A phenylalanine on a helix stands out in the binding site of this target, a DUF1816 domain-containing protein from Oscillatoriophycideae. The binder is a nanobody, numbered sequentially along its chain. All structures and binding effects here come from computation, and none has been measured.

Target sequence: MAQKPWWVRIQTLDPLCTYYFGPFDTKIEALMAQFGYIEDLEAENAQGIQVVIDQFSPKELTICEDVDSVVTS

Starting nanobody: QVQLQESGGGLVQAGGSLRLSCAASGRTDDIEAVGWFRQAPGTEREFVAAILWSSGTQYYADSVKGRFTISIDKAKNTVYLQMNSLKPEDTAVYYCAALLRGPGGEFLLYWGQGTQVTVSS

This is the structural model for those sequences.
């Protein structure tokens, strides 16, 4: 039975994004790696950083909501 | 390369205190974070606490919040874990881990050899 890899999912409120970092073979590797990604995002002035570590299967690694969504005008 | 040396473990009665040290040597300029993990026999290694090297931001496992305090002395390249109100459930080998950024921007994880903490009732 293949083991599912571990991912660090980071969600931010400003910019409004979801990031998946990985894969990691173990939860411990993901757990420590999150701190490096948090520091990178803080250095970019990201706001509302929330981190979840789990065995995700992401289809897209970066998902950002565009605030310049076109209103049909 | 970084080398980590834990110290400060030992035998203590429940309710007592210990202070663990993790001394880092070698190429320490690239350290991003230092953490403590622990492992009891027959269990998986579990997260205890971490501190970001530059900001000093602290993180704790729920099981140790309010009892353990992580701190850093940058001048000595040393991270401490102050463990108060110890319980028999805290009995484990405690490992220091350092997260470094490698030359390609990748994160590298280094481990110490561990120090035994035994809490008797």
């Amino acid at each position: 039975m293949a083991q599912k890899p571990w991912w660090v999912r980071i969600q931010t409120l400003d910019p409004l994004c979801t990031y998946y970092f990985g894969p990691f073979d173990t939860k411990i590797e993901a757990l420590m790696a999150q701190f490096g990604y948090i520091e990178d995002l803080e250095a970019e002035n990201a706001q509302g950083i929330q981190v979840v570590i789990d065995q995700f299967s992401p289809k897209e690694l970066t998902i950002c909501e565009d605030v310049d969504s076109v209103v049909t005008s | 390369q970084v080398q980590l040396q834990e110290s400060g473990g030992g035998l203590v009665q429940a309710g007592g205190s210990l202070r663990l040290s993790c001394a880092a040597s070698g190429r320490t300029d690239d350290i991003e974070a230092v953490g403590w993990f622990r492992q009891a026999p027959g269990t998986e290694r579990e997260f205890v606490a971490a501190i970001l090297w530059s900001s000093g931001t602290q993180y704790y496992a729920d099981s140790v919040k309010g009892r353990f305090t992580i701190s850093i002395d940058k001048a000595k390249n040393t991270v401490y874990l102050q463990m108060n109100s110890l319980k028999p459930e805290d009995t484990a080998v405690y490992y220091c881990a350092a997260l470094l950024r490698g030359p390609g921007g990748e994160f590298l994880l280094y481990w110490g050899q561990g120090t035994q903490v035994t809490v008797s009732s």

That phenylalanine is the target's Phe35, initially surrounded by the binder's Ala33 (CDR1), Phe47 (framework), and Ala50, Leu52 and Tyr59 (CDR2). The binder's CDR3 and framework cover the target's Met32. Mutations are always in the binder. Each variant is built on and compared with the best design so far, and is carried forward only if it improves on it.

What happens on changing alanine 33 to leucine, leucine 52 to phenylalanine, alanine 97 to threonine and leucine 99 to isoleucine?

Prediction: Computed binding goes down sharply, and no reliable pose emerges. The larger side chains at 33 and 52 may crowd the target's Phe35, while branching at 97 and 99 may fit poorly near its Met32.

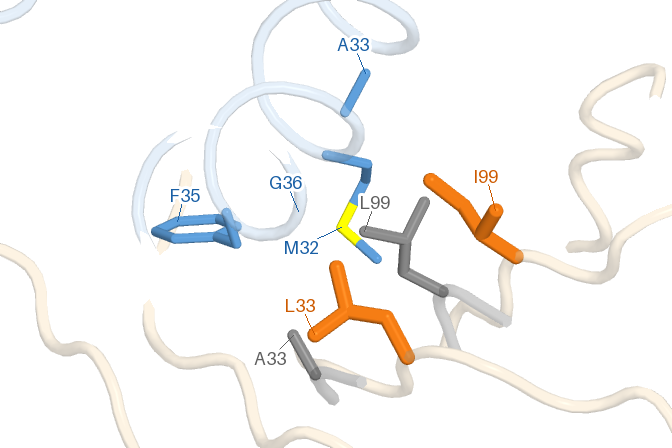
Leucine 99 to isoleucine and alanine 33 to leucine, with old side chains gray, new ones orange, and target residues including Met32 and Phe35 blue. The close-ups each come from a single predicted structure, whose polar contacts are dashed; the text follows the consensus of the predictions, so the two can differ.

How does the binder respond to leucine 99 to tryptophan and phenylalanine 107 to tryptophan, both in CDR3?

Prediction: The pair is predicted to be deleterious, and the placement becomes uncertain. The binder's Leu99 lay against the target's Met32 and Ala33, and Phe107 against its Gly36 and Tyr37. Two indole rings may be too bulky here.

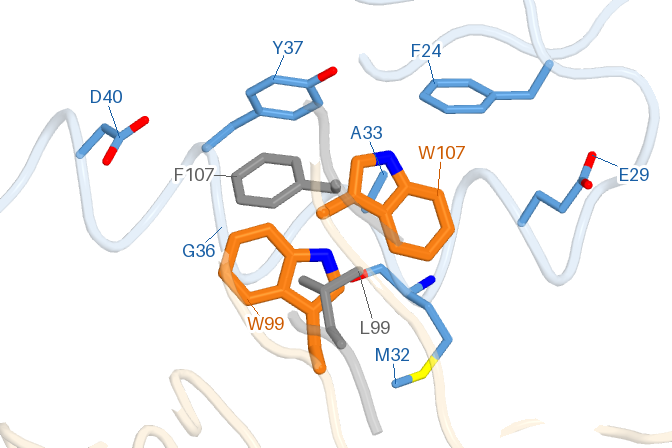
Tryptophans at 99 and 107 near the target's Met32, Ala33 and Tyr37.

What about alanine 33 to methionine with glycine 35 to methionine, in CDR1?

Prediction: This variant is expected to be a much weaker binder, with no dependable pose. The original small residues sat by the target's Phe35 and Met32, respectively, and long side chains may hold the helix away.

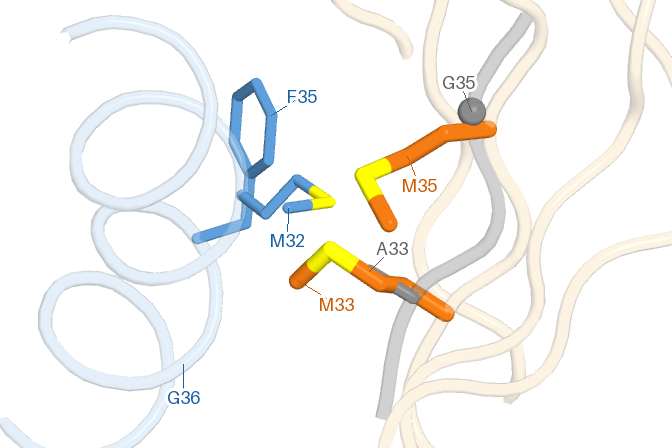
Methionines at 33 and 35 beside the target's Met32 and Phe35.

What follows from alanine 50 to glycine and leucine 109 to glutamate?

Prediction: Computed binding goes down, and the complex is poorly defined. Glycine removes a methyl group from the target's Phe35, and glutamate puts a charge where leucine covered its nonpolar Met32. Either could be costly.

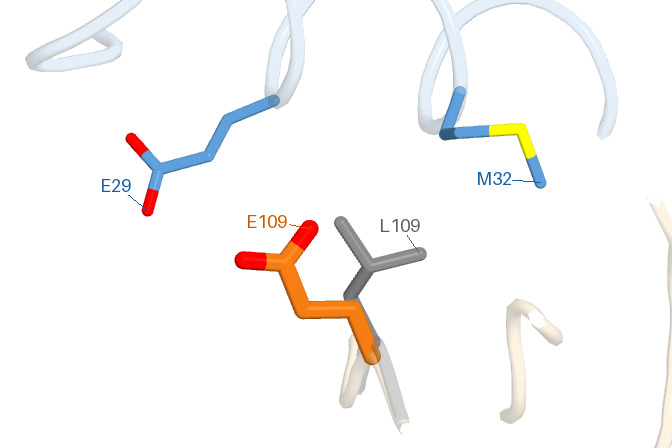
Leucine 109 to glutamate, overlaid on the earlier pose, near the target's Glu29 and Met32.

How do leucine 52 to glutamine and leucine 99 to tryptophan fare?

Prediction: They are predicted to be damaging. The binder's Gln52 trades packing on the target's Phe35 for a hydrogen bond to its backbone. Trp99 keeps leucine's partners, but the binder's Phe107 leaves the target's Gly36. The lost packing may outweigh the new bond.

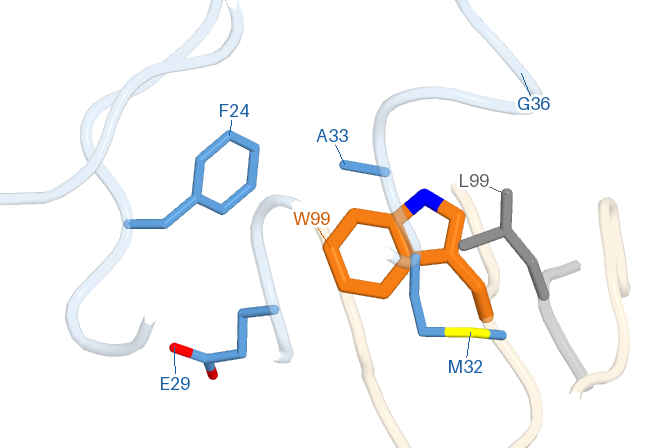
Leucine 99 to tryptophan beside the target's Met32 and Ala33.

What results from alanine 33 to arginine, tyrosine 59 to arginine, leucine 99 to phenylalanine and leucine 109 to phenylalanine?

Prediction: A weaker binder is expected, and its position is unresolved. Arginines replace residues that packed on the target's Phe35, and rigid rings may follow its Met32 less closely than the leucines did.

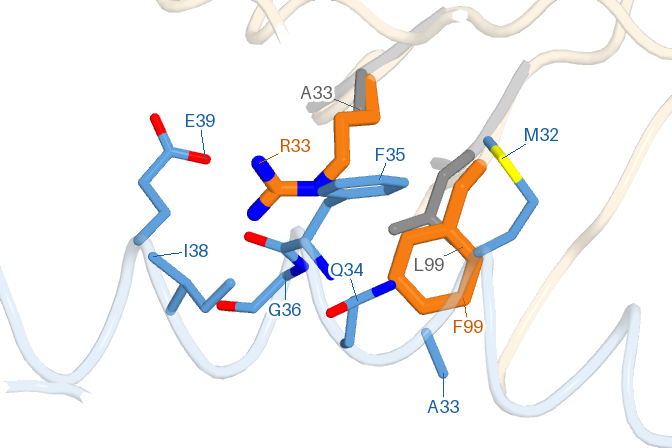
Phenylalanine at 99 and arginine at 33, overlaid on the earlier pose, near the target's Met32 and Phe35.

What is the effect of glutamate 32 to aspartate, valine 34 to isoleucine, leucine 52 to glutamate and serine 54 to asparagine?

Prediction: The set is predicted to be neutral and is not kept. The pose changes: binder position 32, formerly near the like-charged target Glu39, forms a salt bridge with the target's Lys27. Position 52 moves from the target's Phe35 to its Ile28, position 54 loses its hydrogen bond to Glu39, and Ile34 has no steady partner. Gains and losses may cancel.

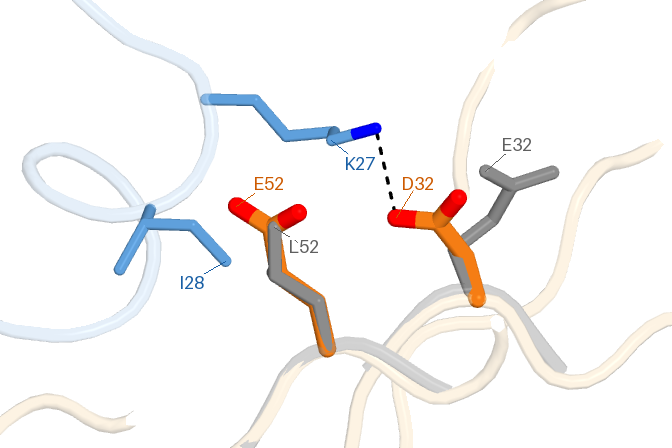
Glutamate at 52 and aspartate at 32 by the target's Lys27 and Ile28, with the old binder overlaid on the new pose.

What if CDR2 receives alanine 50 to glycine and leucine 52 to lysine?

Prediction: Computed binding falls, leaving no trustworthy pose. Both original residues touched the target's Phe35, and a missing methyl plus a charged amine probably make a poorer socket for its ring.

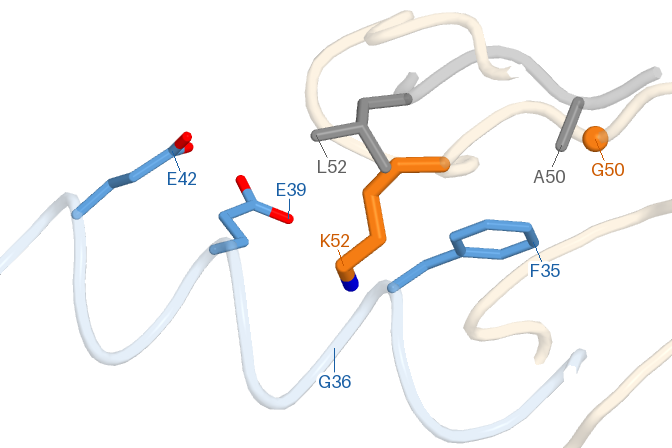
Lysine at 52 and glycine at 50 near the target's Phe35 and Glu39.

How does CDR3 take phenylalanine 107 to histidine with leucine 109 to tyrosine?

Prediction: The combination is predicted to be deleterious, with uncertain geometry. Histidine offers the target's Gly36 and Tyr37 less nonpolar surface, and tyrosine may be awkwardly large over its Met32.

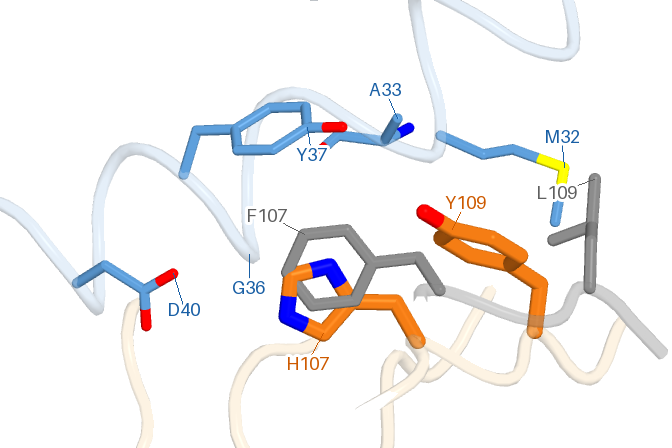
Histidine at 107 and tyrosine at 109 near the target's Met32 and Tyr37.

What comes of valine 34 to isoleucine, leucine 99 to methionine, phenylalanine 107 to serine and leucine 109 to isoleucine?

Prediction: Computed binding drops steeply, and no clear arrangement is found. Serine removes the ring that lay on the target's Tyr37, while the other mutations reshape the surface around its Met32, where being nonpolar may not suffice.

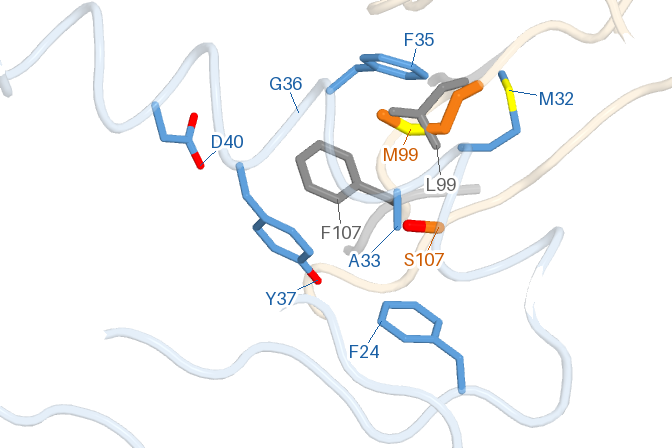
Serine at 107 and methionine at 99 near the target's Met32 and Tyr37.

And phenylalanine 107 to tyrosine with leucine 109 to tyrosine?

Prediction: This variant is expected to be a weaker binder, without a settled pose. Position 107 gains only a hydroxyl near the target's Tyr37. Replacing leucine over its Met32 is the bigger change and, shared with the earlier histidine variant, the likelier cause.

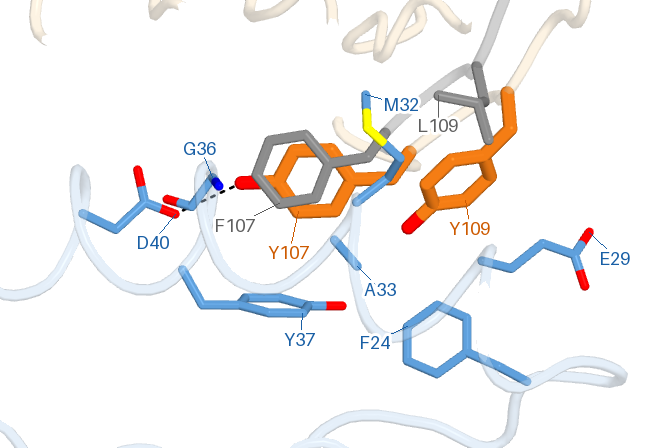
Tyrosines at 107 and 109 near the target's Met32 and Tyr37.

What do glycine 35 to glutamate, serine 54 to glycine, leucine 99 to phenylalanine and phenylalanine 107 to tryptophan do?

Prediction: Together they are predicted to be damaging, and the docking is doubtful. Glycine cannot make serine's hydrogen bond to the target's Glu39, glutamate may bury a charge near its Met32, and larger rings may crowd CDR3.

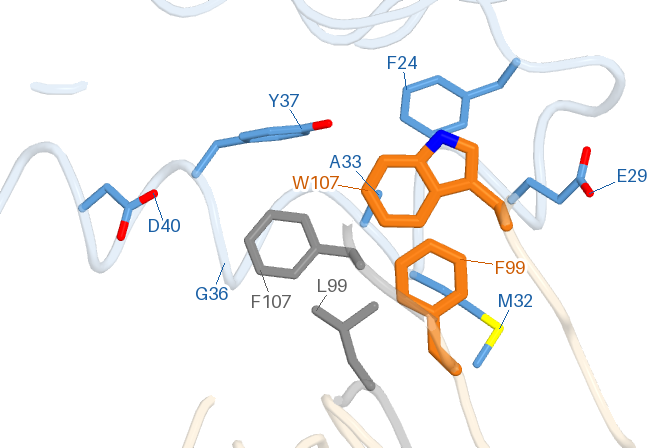
Phenylalanine at 99 and tryptophan at 107 near the target's Met32, Ala33 and Tyr37.

How does the design handle alanine 33 to tyrosine, serine 54 to arginine, phenylalanine 107 to leucine and leucine 109 to isoleucine?

Prediction: Computed binding goes down, with no convincing pose. Arginine could in principle pair with the target's Glu39, but tyrosine may crowd its Phe35 and isoleucine may fit its Met32 less well. No single cause can be separated out.

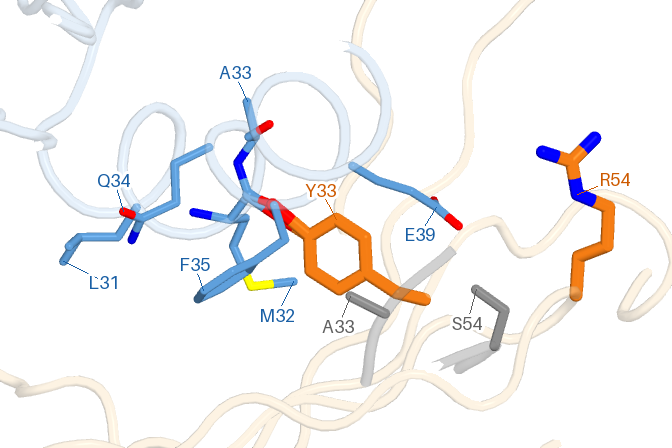
Tyrosine at 33 and arginine at 54 near the target's Phe35 and Glu39.

What happens with glycine 104 to threonine and phenylalanine 107 to leucine, in CDR3?

Prediction: Computed binding goes up, and both are kept. Position 104 makes no steady contact before or after, while 107 shifts from the target's Gly36 and Tyr37 to its Ala33. The binder's Ser55 and Thr57 replace Ser54 in hydrogen bonding to the target's Glu39, and Leu52 now packs against it. The binder's Ala33 leaves the target's Phe35, and its Glu32 no longer sits near that like-charged Glu39. This resettling may explain the gain.

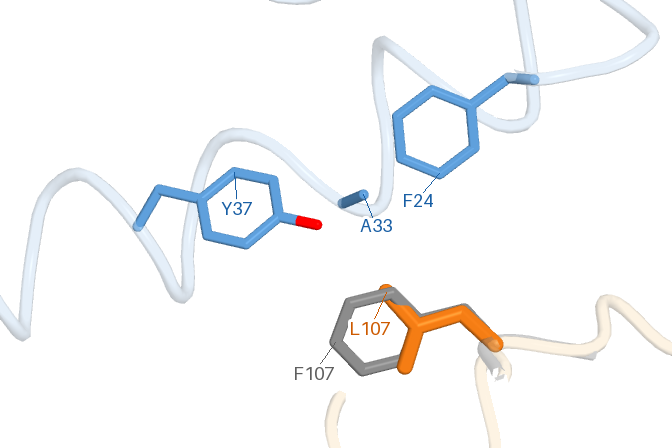
Phenylalanine 107 to leucine by the target's Phe24, Ala33 and Tyr37, with the old binder overlaid on the new pose.

What is the outcome of alanine 33 to asparagine and leucine 107 to tyrosine?

Prediction: The pair is predicted to be beneficial and is carried forward. Where alanine only grazed the target's Met32, asparagine hydrogen bonds to its backbone. Tyrosine keeps the contact with the target's Ala33, adds its Phe24 and Tyr37, and hydrogen bonds to the latter. The binder's Tyr59 also reaches the target's Ile38. Either mutation could contribute, and tyrosine's earlier poor showing at 107 may reflect its partner mutation or the different background.

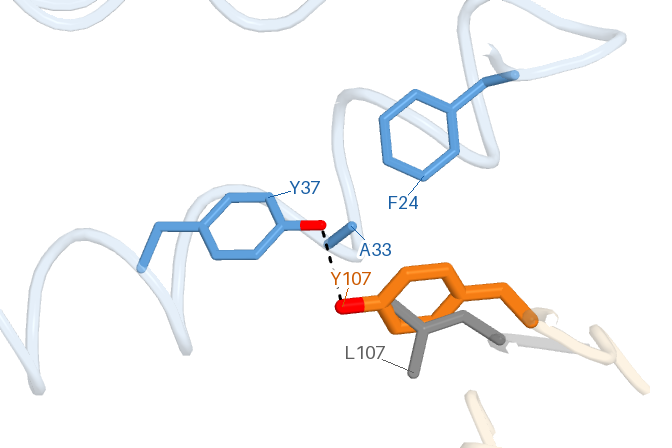
Leucine 107 to tyrosine among the target's Phe24, Ala33 and Tyr37.

What about serine 54 to asparagine, threonine 57 to arginine, tyrosine 59 to tryptophan and glycine 102 to leucine?

Prediction: A stronger binder is expected, so all four stay. Position 57 exchanges a hydrogen bond to the target's Glu39 for a salt bridge with its Glu42. Tryptophan covers the target's Phe35 and Ile38 as tyrosine did, with a broader ring, and the binder's Ala97 now packs on the target's Met32. Positions 54 and 102 have no steady contacts either way, so the charge pair and larger ring are plausible contributors.

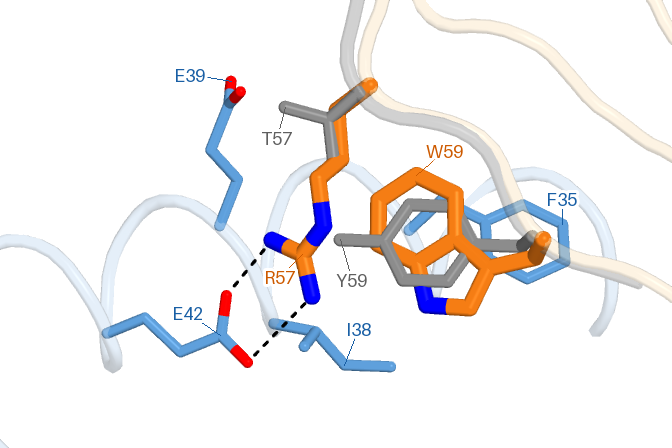
Tryptophan at 59 and arginine at 57 facing the target's Phe35, Ile38 and Glu42.

How do leucine 52 to arginine and leucine 99 to alanine compare with that design?

Prediction: They are predicted to be severely damaging. Arginine forms a salt bridge with the target's Glu39 but abandons its Phe35, and alanine retains the target's Met32 but not its Ala33. The binder's Trp59, Ala97 and Tyr107 also lose packing, which the new charge pair apparently cannot repay.

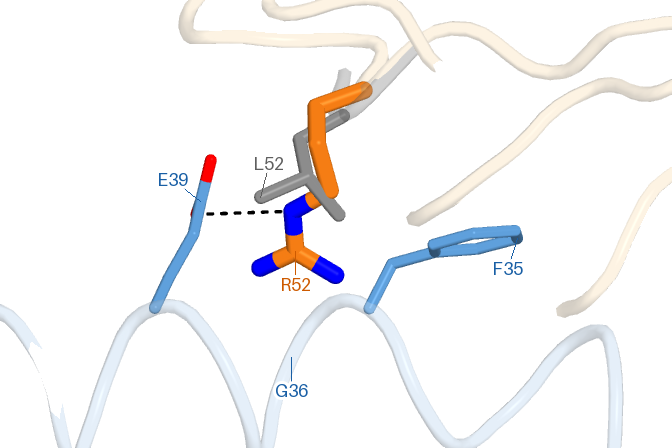
Leucine 52 to arginine near the target's Phe35 and Glu39.

What follows from leucine 99 to isoleucine and tyrosine 107 to valine?

Prediction: Computed binding goes down. Both positions lose the target's Ala33, and valine still touches its Phe24 but cannot hydrogen bond to its Tyr37. A salt bridge from the binder's Arg101 to the target's Asp40 seems insufficient compensation.

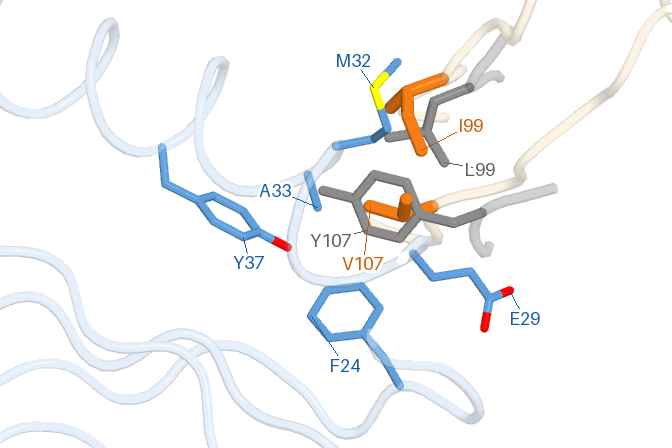
Valine at 107 and isoleucine at 99 near the target's Phe24, Met32 and Tyr37.

What is the effect of arginine 57 to tyrosine and leucine 99 to proline?

Prediction: A far weaker binder is expected. Tyrosine gives up the salt bridge with the target's Glu42 and finds no steady partner. Proline touches the target's Met32 but misses its Ala33, and may distort CDR3. Packing on the target's Leu31 and Ile38 also diminishes.

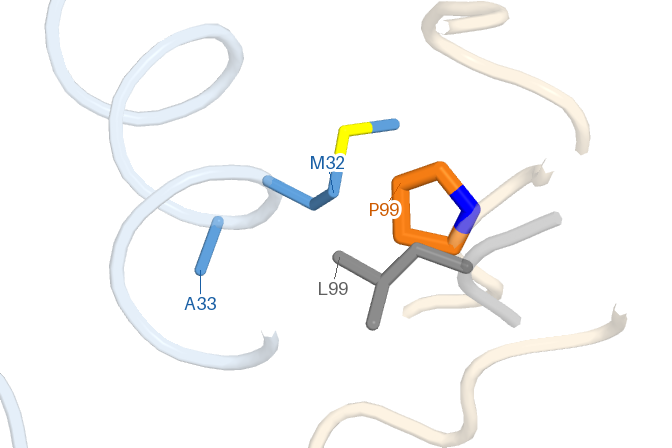
Leucine 99 to proline beside the target's Met32 and Ala33.

The best design overall carries Asn33, Asn54, Arg57, Trp59, Leu102, Thr104 and Tyr107. It has a confidently modelled interface and is expected to be a much stronger binder than the start.

Final nanobody: QVQLQESGGGLVQAGGSLRLSCAASGRTDDIENVGWFRQAPGTEREFVAAILWNSGRQWYADSVKGRFTISIDKAKNTVYLQMNSLKPEDTAVYYCAALLRLPTGEYLLYWGQGTQVTVSS

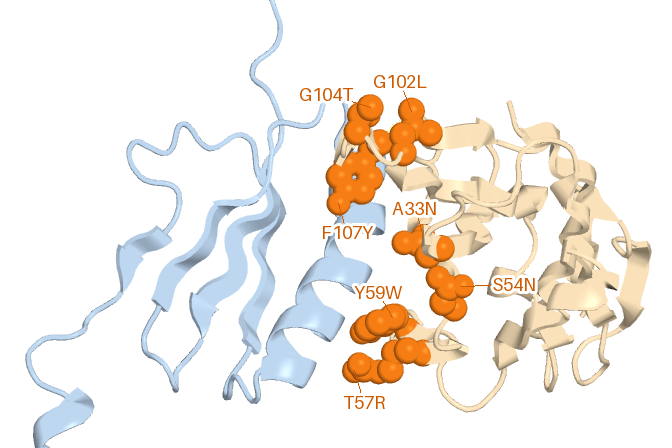
The final complex, with the target pale blue, the binder pale orange and side chains that differ from the start as orange spheres.

The predictions favor close nonpolar packing around the target's Met32 and Phe35. The binder's Ala97, Leu99 and Leu109 cover the methionine, Phe47, Ala50, Leu52 and Trp59 enclose the phenylalanine, and framework Phe37 and Trp111 meet the target's Ile28. Around this core they favor well-placed polar groups: asparagine at 33 for the target's Met32 backbone, serine at 55 for its Glu39, arginine at 57 for its Glu42, and tyrosine at 107 for its Phe24 and Tyr37.

They disfavor replacing the binder's Leu99 or Leu109, adding bulk at 33 or 35, and trading Leu52's packing for a polar contact. Because mutations always came in groups, these preferences are inferred from combinations.